Reading a minibinder's interface with a phage cupin protein

The surface this binder covers is a patch of strands and loops on a cupin domain-containing protein from an uncultured Caudovirales phage. It mixes charged side chains with exposed backbone and nonpolar groups, and it extends to tyrosines near the end of the chain. The binder, 85 residues long, meets it with two helices and the loop between them. Nothing here is measured in a laboratory: the structures and binding effects all come from computation.

Target sequence: MKKYKLSESGDRGWFIGAFDRAVWKTDQFEVAYMFNPKGDISPKHLHKVAKELSLIVSGHVIANGEHFTAGEIFEVMPGEELYCEYLEDTVTVCVKTPSILNDKYYI

Starting binder: GEIEELRKRIKRHKRRLKRLIKEEERLAKKLGITVEEAGKGYGSQRADTEEEVILYELRKVRAYVKAYKERIKQLEEEIKELEAQ

Predicted structure:
Amino acid sequence: MKKYKLSESGDRGWFIGAFDRAVWKTDQFEVAYMFNPKGDISPKHLHKVAKELSLIVSGHVIANGEHFTAGEIFEVMPGEELYCEYLEDTVTVCVKTPSILNDKYYI
Amino acid sequence: GEIEELRKRIKRHKRRLKRLIKEEERLAKKLGITVEEAGKGYGSQRADTEEEVILYELRKVRAYVKAYKERIKQLEEEIKELEAQ
Repeated sequence: MKKYKLSESGDRGWFIGAFDRAVWKTDQFEVAYMFNPKGDISPKHLHKVAKELSLIVSGHVIANGEHFTAGEIFEVMPGEELYCEYLEDTVTVCVKTPSILNDKYYI
Repeated sequence: GEIEELRKRIKRHKRRLKRLIKEEERLAKKLGITVEEAGKGYGSQRADTEEEVILYELRKVRAYVKAYKERIKQLEEEIKELEAQ
């Protein structure tokens, strides 16, 4: 059994995927643990190739005008725009497939 | 009440915006360019050079500055509508 800690990178909490410090390197999908403090805004953006699922572990996010709290999941398809506002300190687990570089575009 | 809550959100956003503008200026200065010269943002990436990493971060921070400015304006407009009732 091996013990790991989350990455200390500036991109937050990635632990599975096609990048450095992944504890499981694969290009099939990526997984991150993310934290956004109360008042954070995630500017409008999209991914051209990857599908993304975001599970709210705790907190409160408005994603594309819809409210999500603990235990809720939102799915963002390739090409679909996403804008988020965090009404509380929020922890999410994100899964994207595939794990691909240079796929995120700010709008 | 409702207006007081909106004013608190605006104040928090303005503090964040002030920090983001400073970071935007710092990154642009490091590259010797204006914010406009940075162009559109790319996807998240690991770059081969420090300059490419800074450019990506500048584009990201610029998107944040824009988003906060727009949201503050929307909230200020919402307060005006409520005050007119």

At the outset, the binder's first helix lies by the target's K38, G39 and E85, its loop forms a backbone hydrogen bond with target K104, and its second helix covers target I41, P43 and Y106. Every mutation is in the binder. Each candidate is built on and compared with the reference, the best design up to that point.

What happens with H13→K in the first helix and Y56→W in the second?

Result: Computed binding goes up. H13 rested against target G39. The longer, positively charged lysine hydrogen-bonds to that glycine's backbone, lies against target I41 and forms a salt bridge with target E85. Y56 only grazed the target, whereas the broader tryptophan ring packs against target Y106. Either gain could be responsible. Both mutations enter the reference.

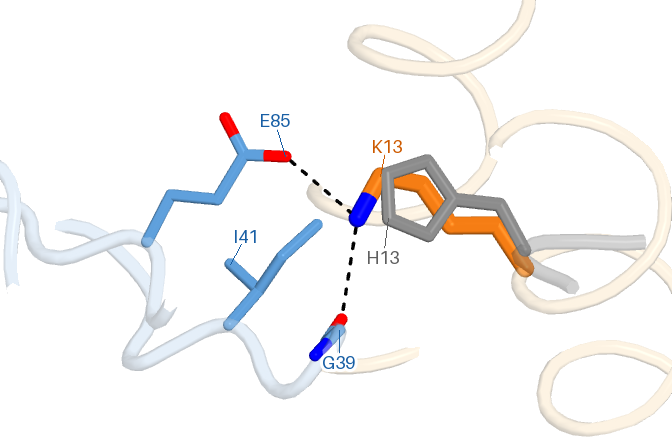
H13→K beside target G39, I41 and E85, with the old side chain gray, the new one orange and the target's residues blue. Throughout, dashed lines are the polar contacts of just the one model drawn; the text follows the consensus of the predictions, so the two can differ.

How does the binder respond to R46→E in the loop and R71→T in the second helix?

Result: The pair is expected to hurt. R46 lay against the target's F19 and L101 and paired with its E30; glutamate reverses the charge and merely brushes target N102. Threonine keeps R71's contact with target I41 and hydrogen-bonds to target Y83, but cannot replace the salt bridge to E85. Binder K13 also loses its hydrogen bond. The lost charge pairs are a plausible cause.

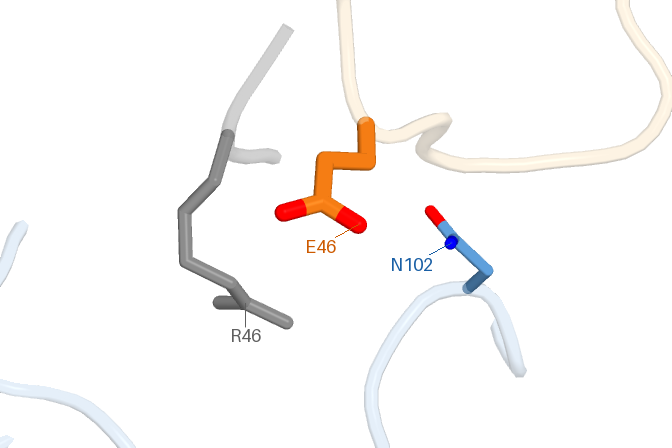
R46→E near target N102, with the old binder overlaid on the new pose.

What about two loop mutations, S44→N and R46→K?

Result: Computed binding holds about level, and the reference stays. Position 44 touches the target only lightly with either residue. Lysine keeps the charge at 46 but gives up arginine's contacts with target F19, L101 and E30. Those contacts therefore seem dispensable, which points suspicion in the previous candidate toward the charge reversal or position 71.

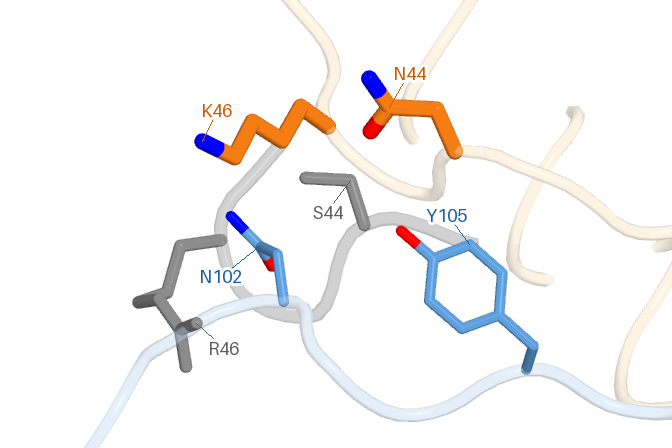
S44→N and R46→K near target N102 and Y105, with the old binder superimposed on the new pose.

Suppose each helix takes a phenylalanine, through R9→F and Y68→F. What follows?

Result: Together they are expected to help. R9 formed a salt bridge with target E85, while F9 spreads its ring over the target's K38, G39, E85 and L87. Even charged residues have nonpolar stretches that a ring can cover, and binder K13 and R71 still pair with E85. Removing the hydroxyl at 68 costs a hydrogen bond to target I41's backbone, but the ring now lies on both D40 and I41. Binder R12 is also no longer close to the like charge of target K38. Both phenylalanines are carried forward, joining K13 and W56.

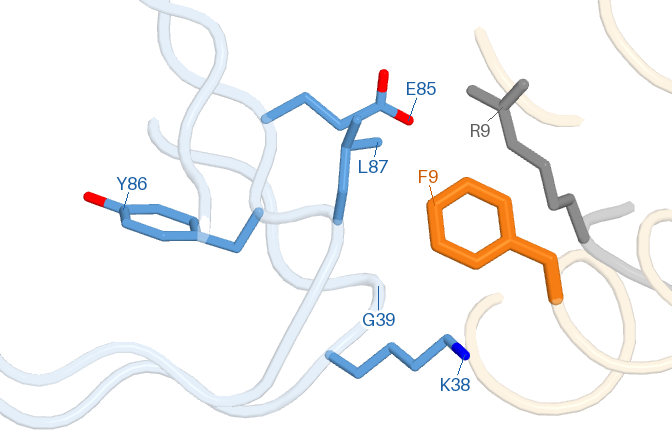
R9→F among target K38, G39, E85, Y86 and L87.

Where do K13→L and R71→N lead?

Result: Computed binding goes down sharply, and the binder sits differently. Both old side chains paired with target E85, and neither replacement is charged. L13 now just skims target Y106, while N71 hydrogen-bonds to the backbone of target K104 and Y106. The salt bridges may have been helping to fix the binder's position.

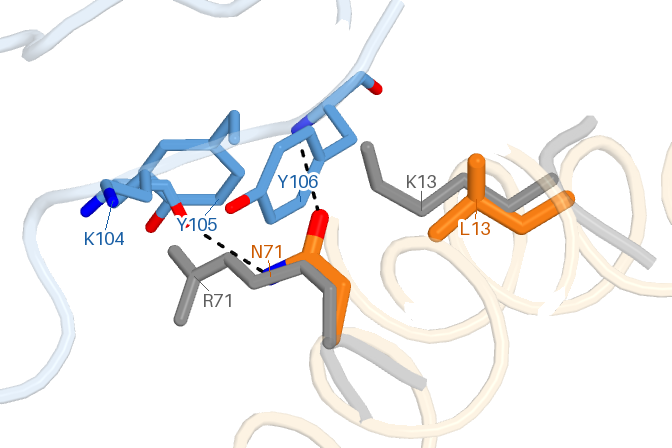
K13→L and R71→N with target K104, Y105 and Y106, the old binder laid over the new pose.

What do W56→Y and A67→I do in the second helix?

Result: They are expected to hurt badly, and no reliable bound arrangement emerges. W56 had rested on target Y106, and A67 on target P43. Tyrosine at 56 was compatible with docking in the starting design, so the likelier trouble is isoleucine, whose branched side chain may not fit where a methyl group meets the proline.

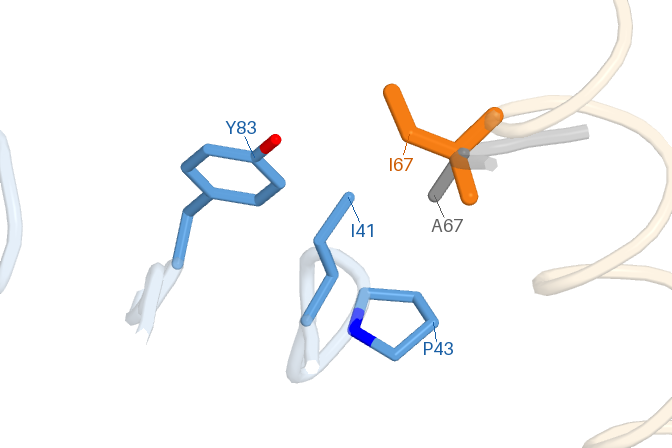
A67→I with target I41, P43 and Y83.

How do R16→K in the first helix and R71→T in the second fare?

Result: There is a large drop in computed binding, with a changed pose. R16 formed a salt bridge with target D40; lysine, though still positive, finds no lasting partner. T71 leaves target I41 and E85 for a hydrogen bond to Y106's backbone. Arginine's reach and broad charged tip may matter at both sites.

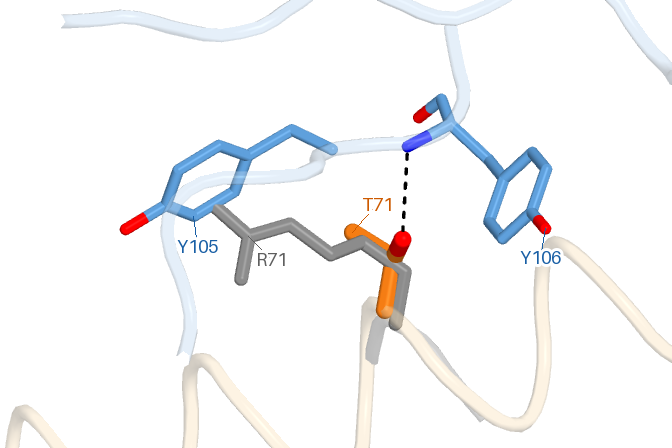
R71→T near target Y105 and Y106, with the old binder overlaid on the new pose.

What comes of F9→N, with Q45→T in the loop?

Result: Computed binding goes down. Small, polar asparagine only grazes target G39 and E85, leaving the ring's packing unreplaced, and binder R12 again approaches the positive charge of target K38. Position 45 is peripheral before and after, so losing the ring is the more likely explanation.

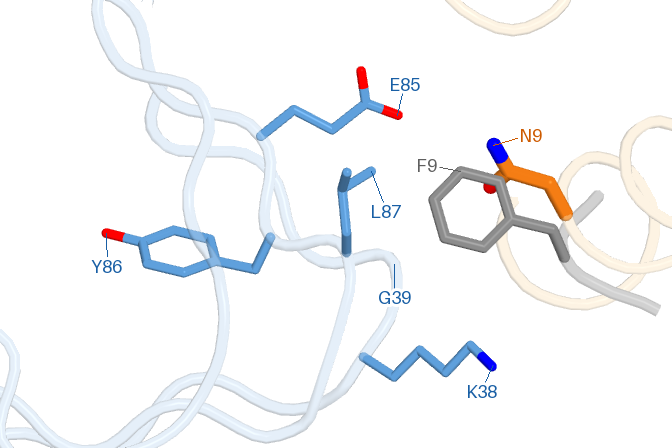
F9→N among target K38, G39, E85, Y86 and L87.

What if two arginines become neutral, through R16→Q and R71→M?

Result: This is expected to hurt a great deal, and the binder docks in another way. Q16 makes no steady contact in place of the bridge to target D40. Methionine is long but uncharged, and it ends up on target Y105 and Y106, away from I41 and E85. Length alone apparently cannot stand in for the charge pairs.

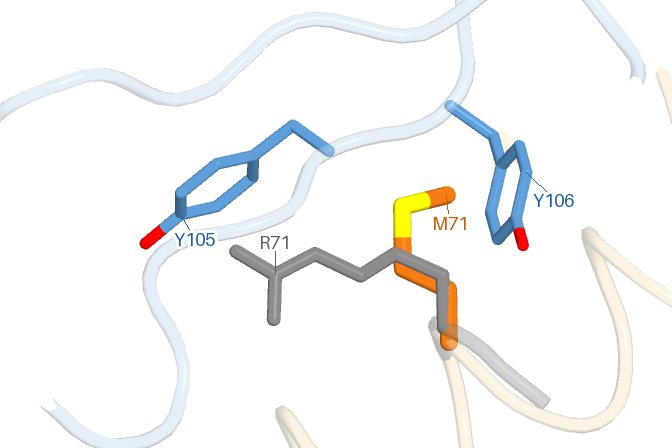
R71→M beside target Y105 and Y106, with the old binder superimposed on the new pose.

How does the first helix take K13→P and R16→Q?

Result: The mutations lower computed binding. Proline still touches target G39 but offers neither lysine's hydrogen bond nor its bridge to target E85, and it tends to distort helices. Q16 again lacks the link to target D40, and binder F9 slips off E85. With R71 retained, the loss is smaller than in the previous candidate, although the other mutation differs too.

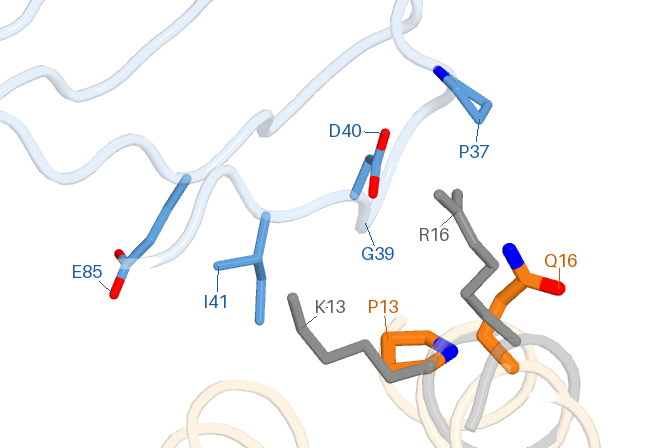
K13→P and R16→Q with target P37, G39, D40, I41 and E85.

What is the effect of W56→F and Y64→L in the second helix?

Result: They are expected to hurt. F56 still packs against target Y106, with a smaller ring than tryptophan's. Y64 touched both P43 and Y106 of the target, while leucine reaches only P43. Thinner aromatic cover around Y106 is a reasonable explanation.

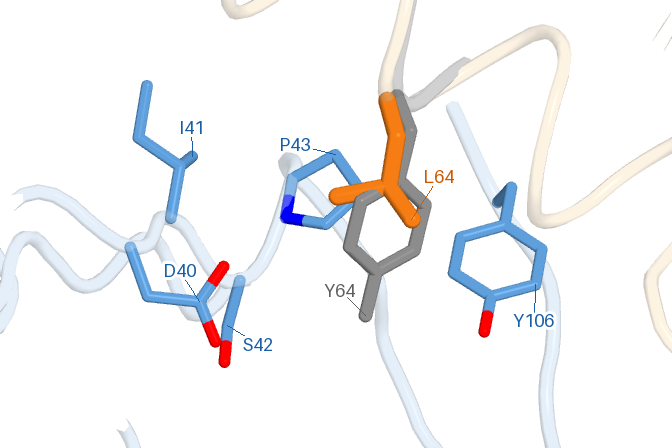
Y64→L near target D40, I41, S42, P43 and Y106.

Now take R46→N and F68→Q. Which way does the prediction move?

Result: Computed binding goes down steeply. In the current reference, R46 lies against target L101 and its backbone hydrogen-bonds to target N102; asparagine only brushes them. Polar Q68 scarcely reaches target I41, where the ring covered D40 and I41. Binder F9 also loses target K38, E85 and L87, suggesting that the disturbance spreads to the first helix.

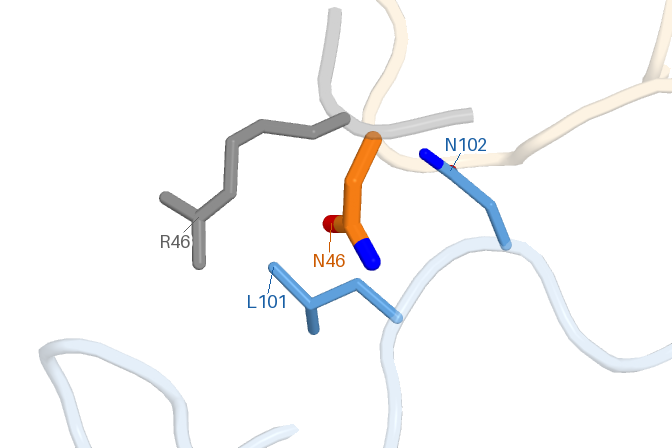
R46→N beside target L101 and N102.

What do the charged residues of F9→K and G41→E bring?

Result: The combination is expected to hurt. K9 holds no consistent contact where the ring once packed, and binder R12 is again near the like charge of target K38. In the binder's loop, G41 lightly touched target Y105 and Y106, and glutamate finds no stable partner. The lost ring probably contributes, though the loop may also miss glycine's flexibility.

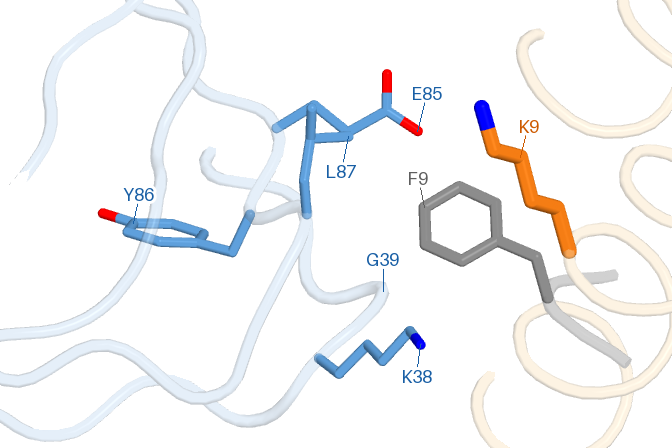
F9→K with target K38, G39, E85, Y86 and L87.

And what of F9→E, paired with A63→R in the second helix?

Result: Down goes computed binding. E9 trades the ring's packing for a negative charge near target E85, which should repel it. R63 keeps alanine's contacts with target P43 and Y106 and adds I107, so there seems to be room here. Whatever that adds, it does not offset the loss.

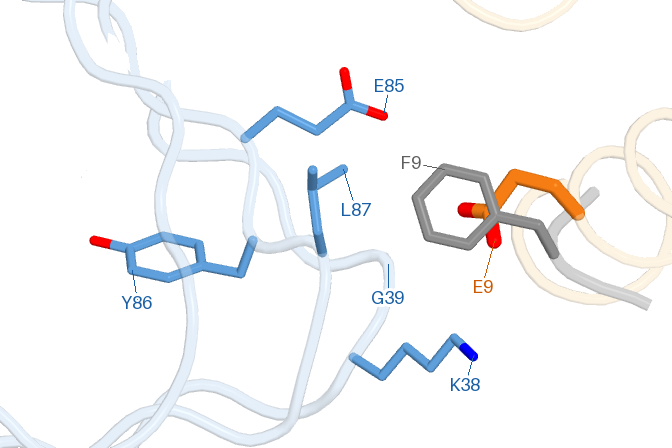
F9→E among target K38, G39, E85, Y86 and L87.

What happens when R16→Q comes with G41→A in the loop?

Result: Computed binding falls a long way. The salt bridge to target D40 disappears, and binder A41 loses glycine's slight contact with target Y105 and Y106. Binder S44 gains a hydrogen bond to target N102's backbone, but F9 comes away from target K38, E85 and L87. Alanine may restrict the loop's shape, though the contacts do not show which mutation unsettles F9.

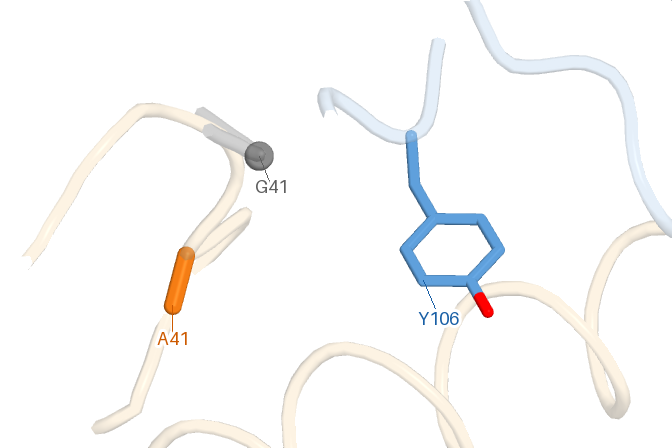
G41→A near target Y106.

How do K13→S in the first helix and K60→I in the second compare with the reference?

Result: They are expected to hurt severely, leaving no trustworthy pose. Serine is short and neutral, a poor substitute for lysine's links to target G39 and E85. K60 packed against target Y106 while sitting near the positive target R12. Isoleucine would remove that repulsion but changes the side chain's shape. Without a dependable structure, the cause remains open.

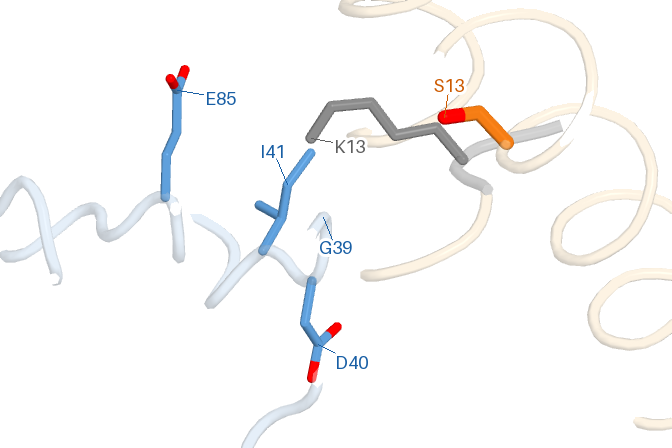
K13→S with target G39, D40, I41 and E85.

What do we get from R46→Y and F68→M?

Result: Computed binding goes down by a wide margin. Y46 packs against target F19 and L101, though the backbone hydrogen bond to N102 is gone. Flexible methionine retains target I41 but not D40, and binder F9 loses target K38, E85 and L87, as it did in the candidate with Q68. A flat ring at 68 may help keep the neighboring helix seated, but position 46 changes in both cases.

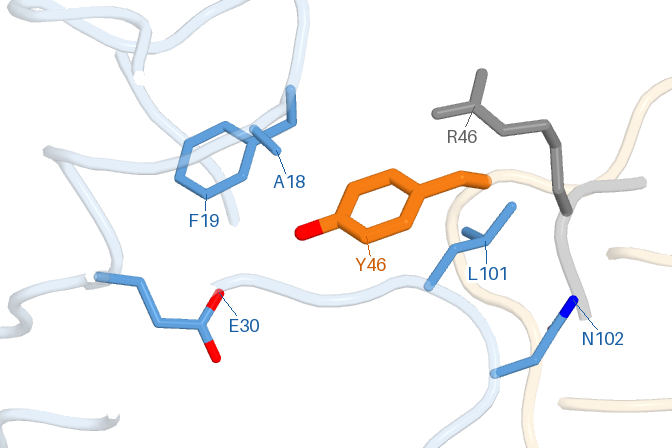
R46→Y among target A18, F19, E30, L101 and N102.

What about R12→K in the binder's first helix and Y42→L in its loop?

Result: These mutations are expected to hurt. K12 lies against target K38 just as arginine did. Y42 packed against target Y105, which leucine hardly reaches, although binder S44 gains contact with target L101. The missing contact between tyrosines is the clearest candidate explanation.

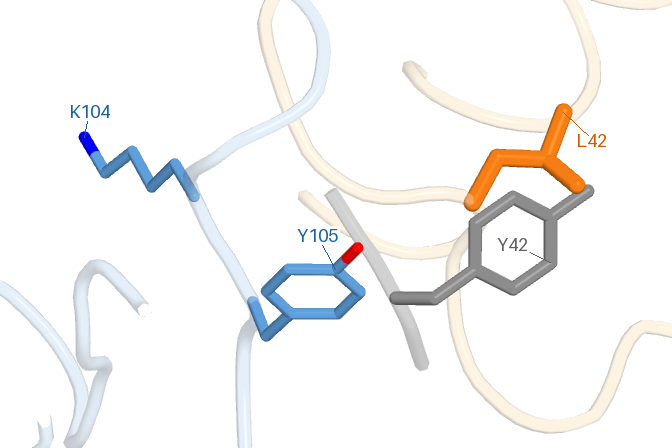
Y42→L beside target K104 and Y105.

How does the second helix respond to A67→L and F68→M?

Result: Computed binding goes down greatly, with no credible docking arrangement. A67 sat against target P43, and F68 covered target D40 and I41. M68 still allowed a pose when paired with Y46, and I67 also came with the loss of a pose, so crowding at 67 is the natural inference.

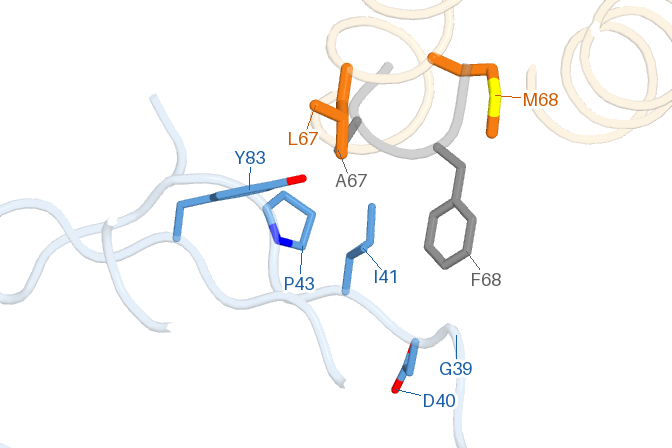
A67→L and F68→M with target G39, D40, I41, P43 and Y83.

The best design overall carries R9→F, H13→K, Y56→W and Y68→F. Its predicted binding is far better than the starting binder's, and its interface is modelled with confidence.

Final binder: GEIEELRKFIKRKKRRLKRLIKEEERLAKKLGITVEEAGKGYGSQRADTEEEVILWELRKVRAYVKAFKERIKQLEEEIKELEAQ

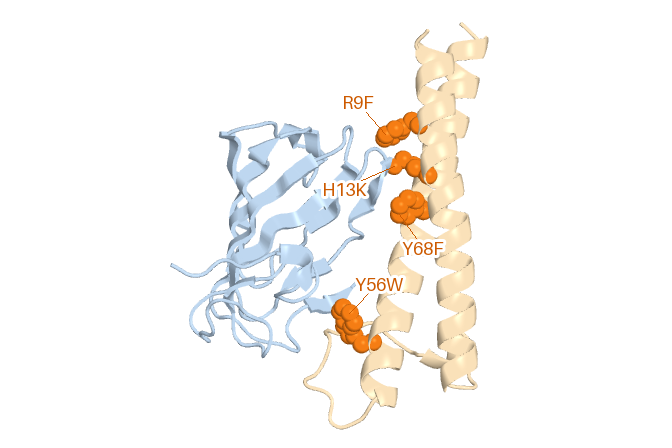
The whole final complex, with the target pale blue, the binder pale orange and the side chains that differ from the start as orange spheres.

What does this target want from a binder? Since the mutations come in pairs, preferences at single positions are inferences. The predictions favor aromatic rings over its exposed patches: binder F9 across target K38, G39 and L87, F68 on target D40 and I41, W56 and Y64 around target Y106, and Y42 against target Y105. They also favor long, positive side chains facing its acids, with binder K13 and R71 at target E85 and R16 at target D40. Small residues look best at binder 67, where alanine meets target P43, and at binder 41, a loop glycine. Binder G43 ties the loop to the backbone of target K104, while position 46 appears to accept lysine as well as arginine.

The predictions argue against bulk at 67, polar or charged replacements for the ring at 9, and loss of the ring at 68. They likewise disfavor shortening or neutralizing the side chains that reach target D40 and E85, even where the replacement finds new contacts.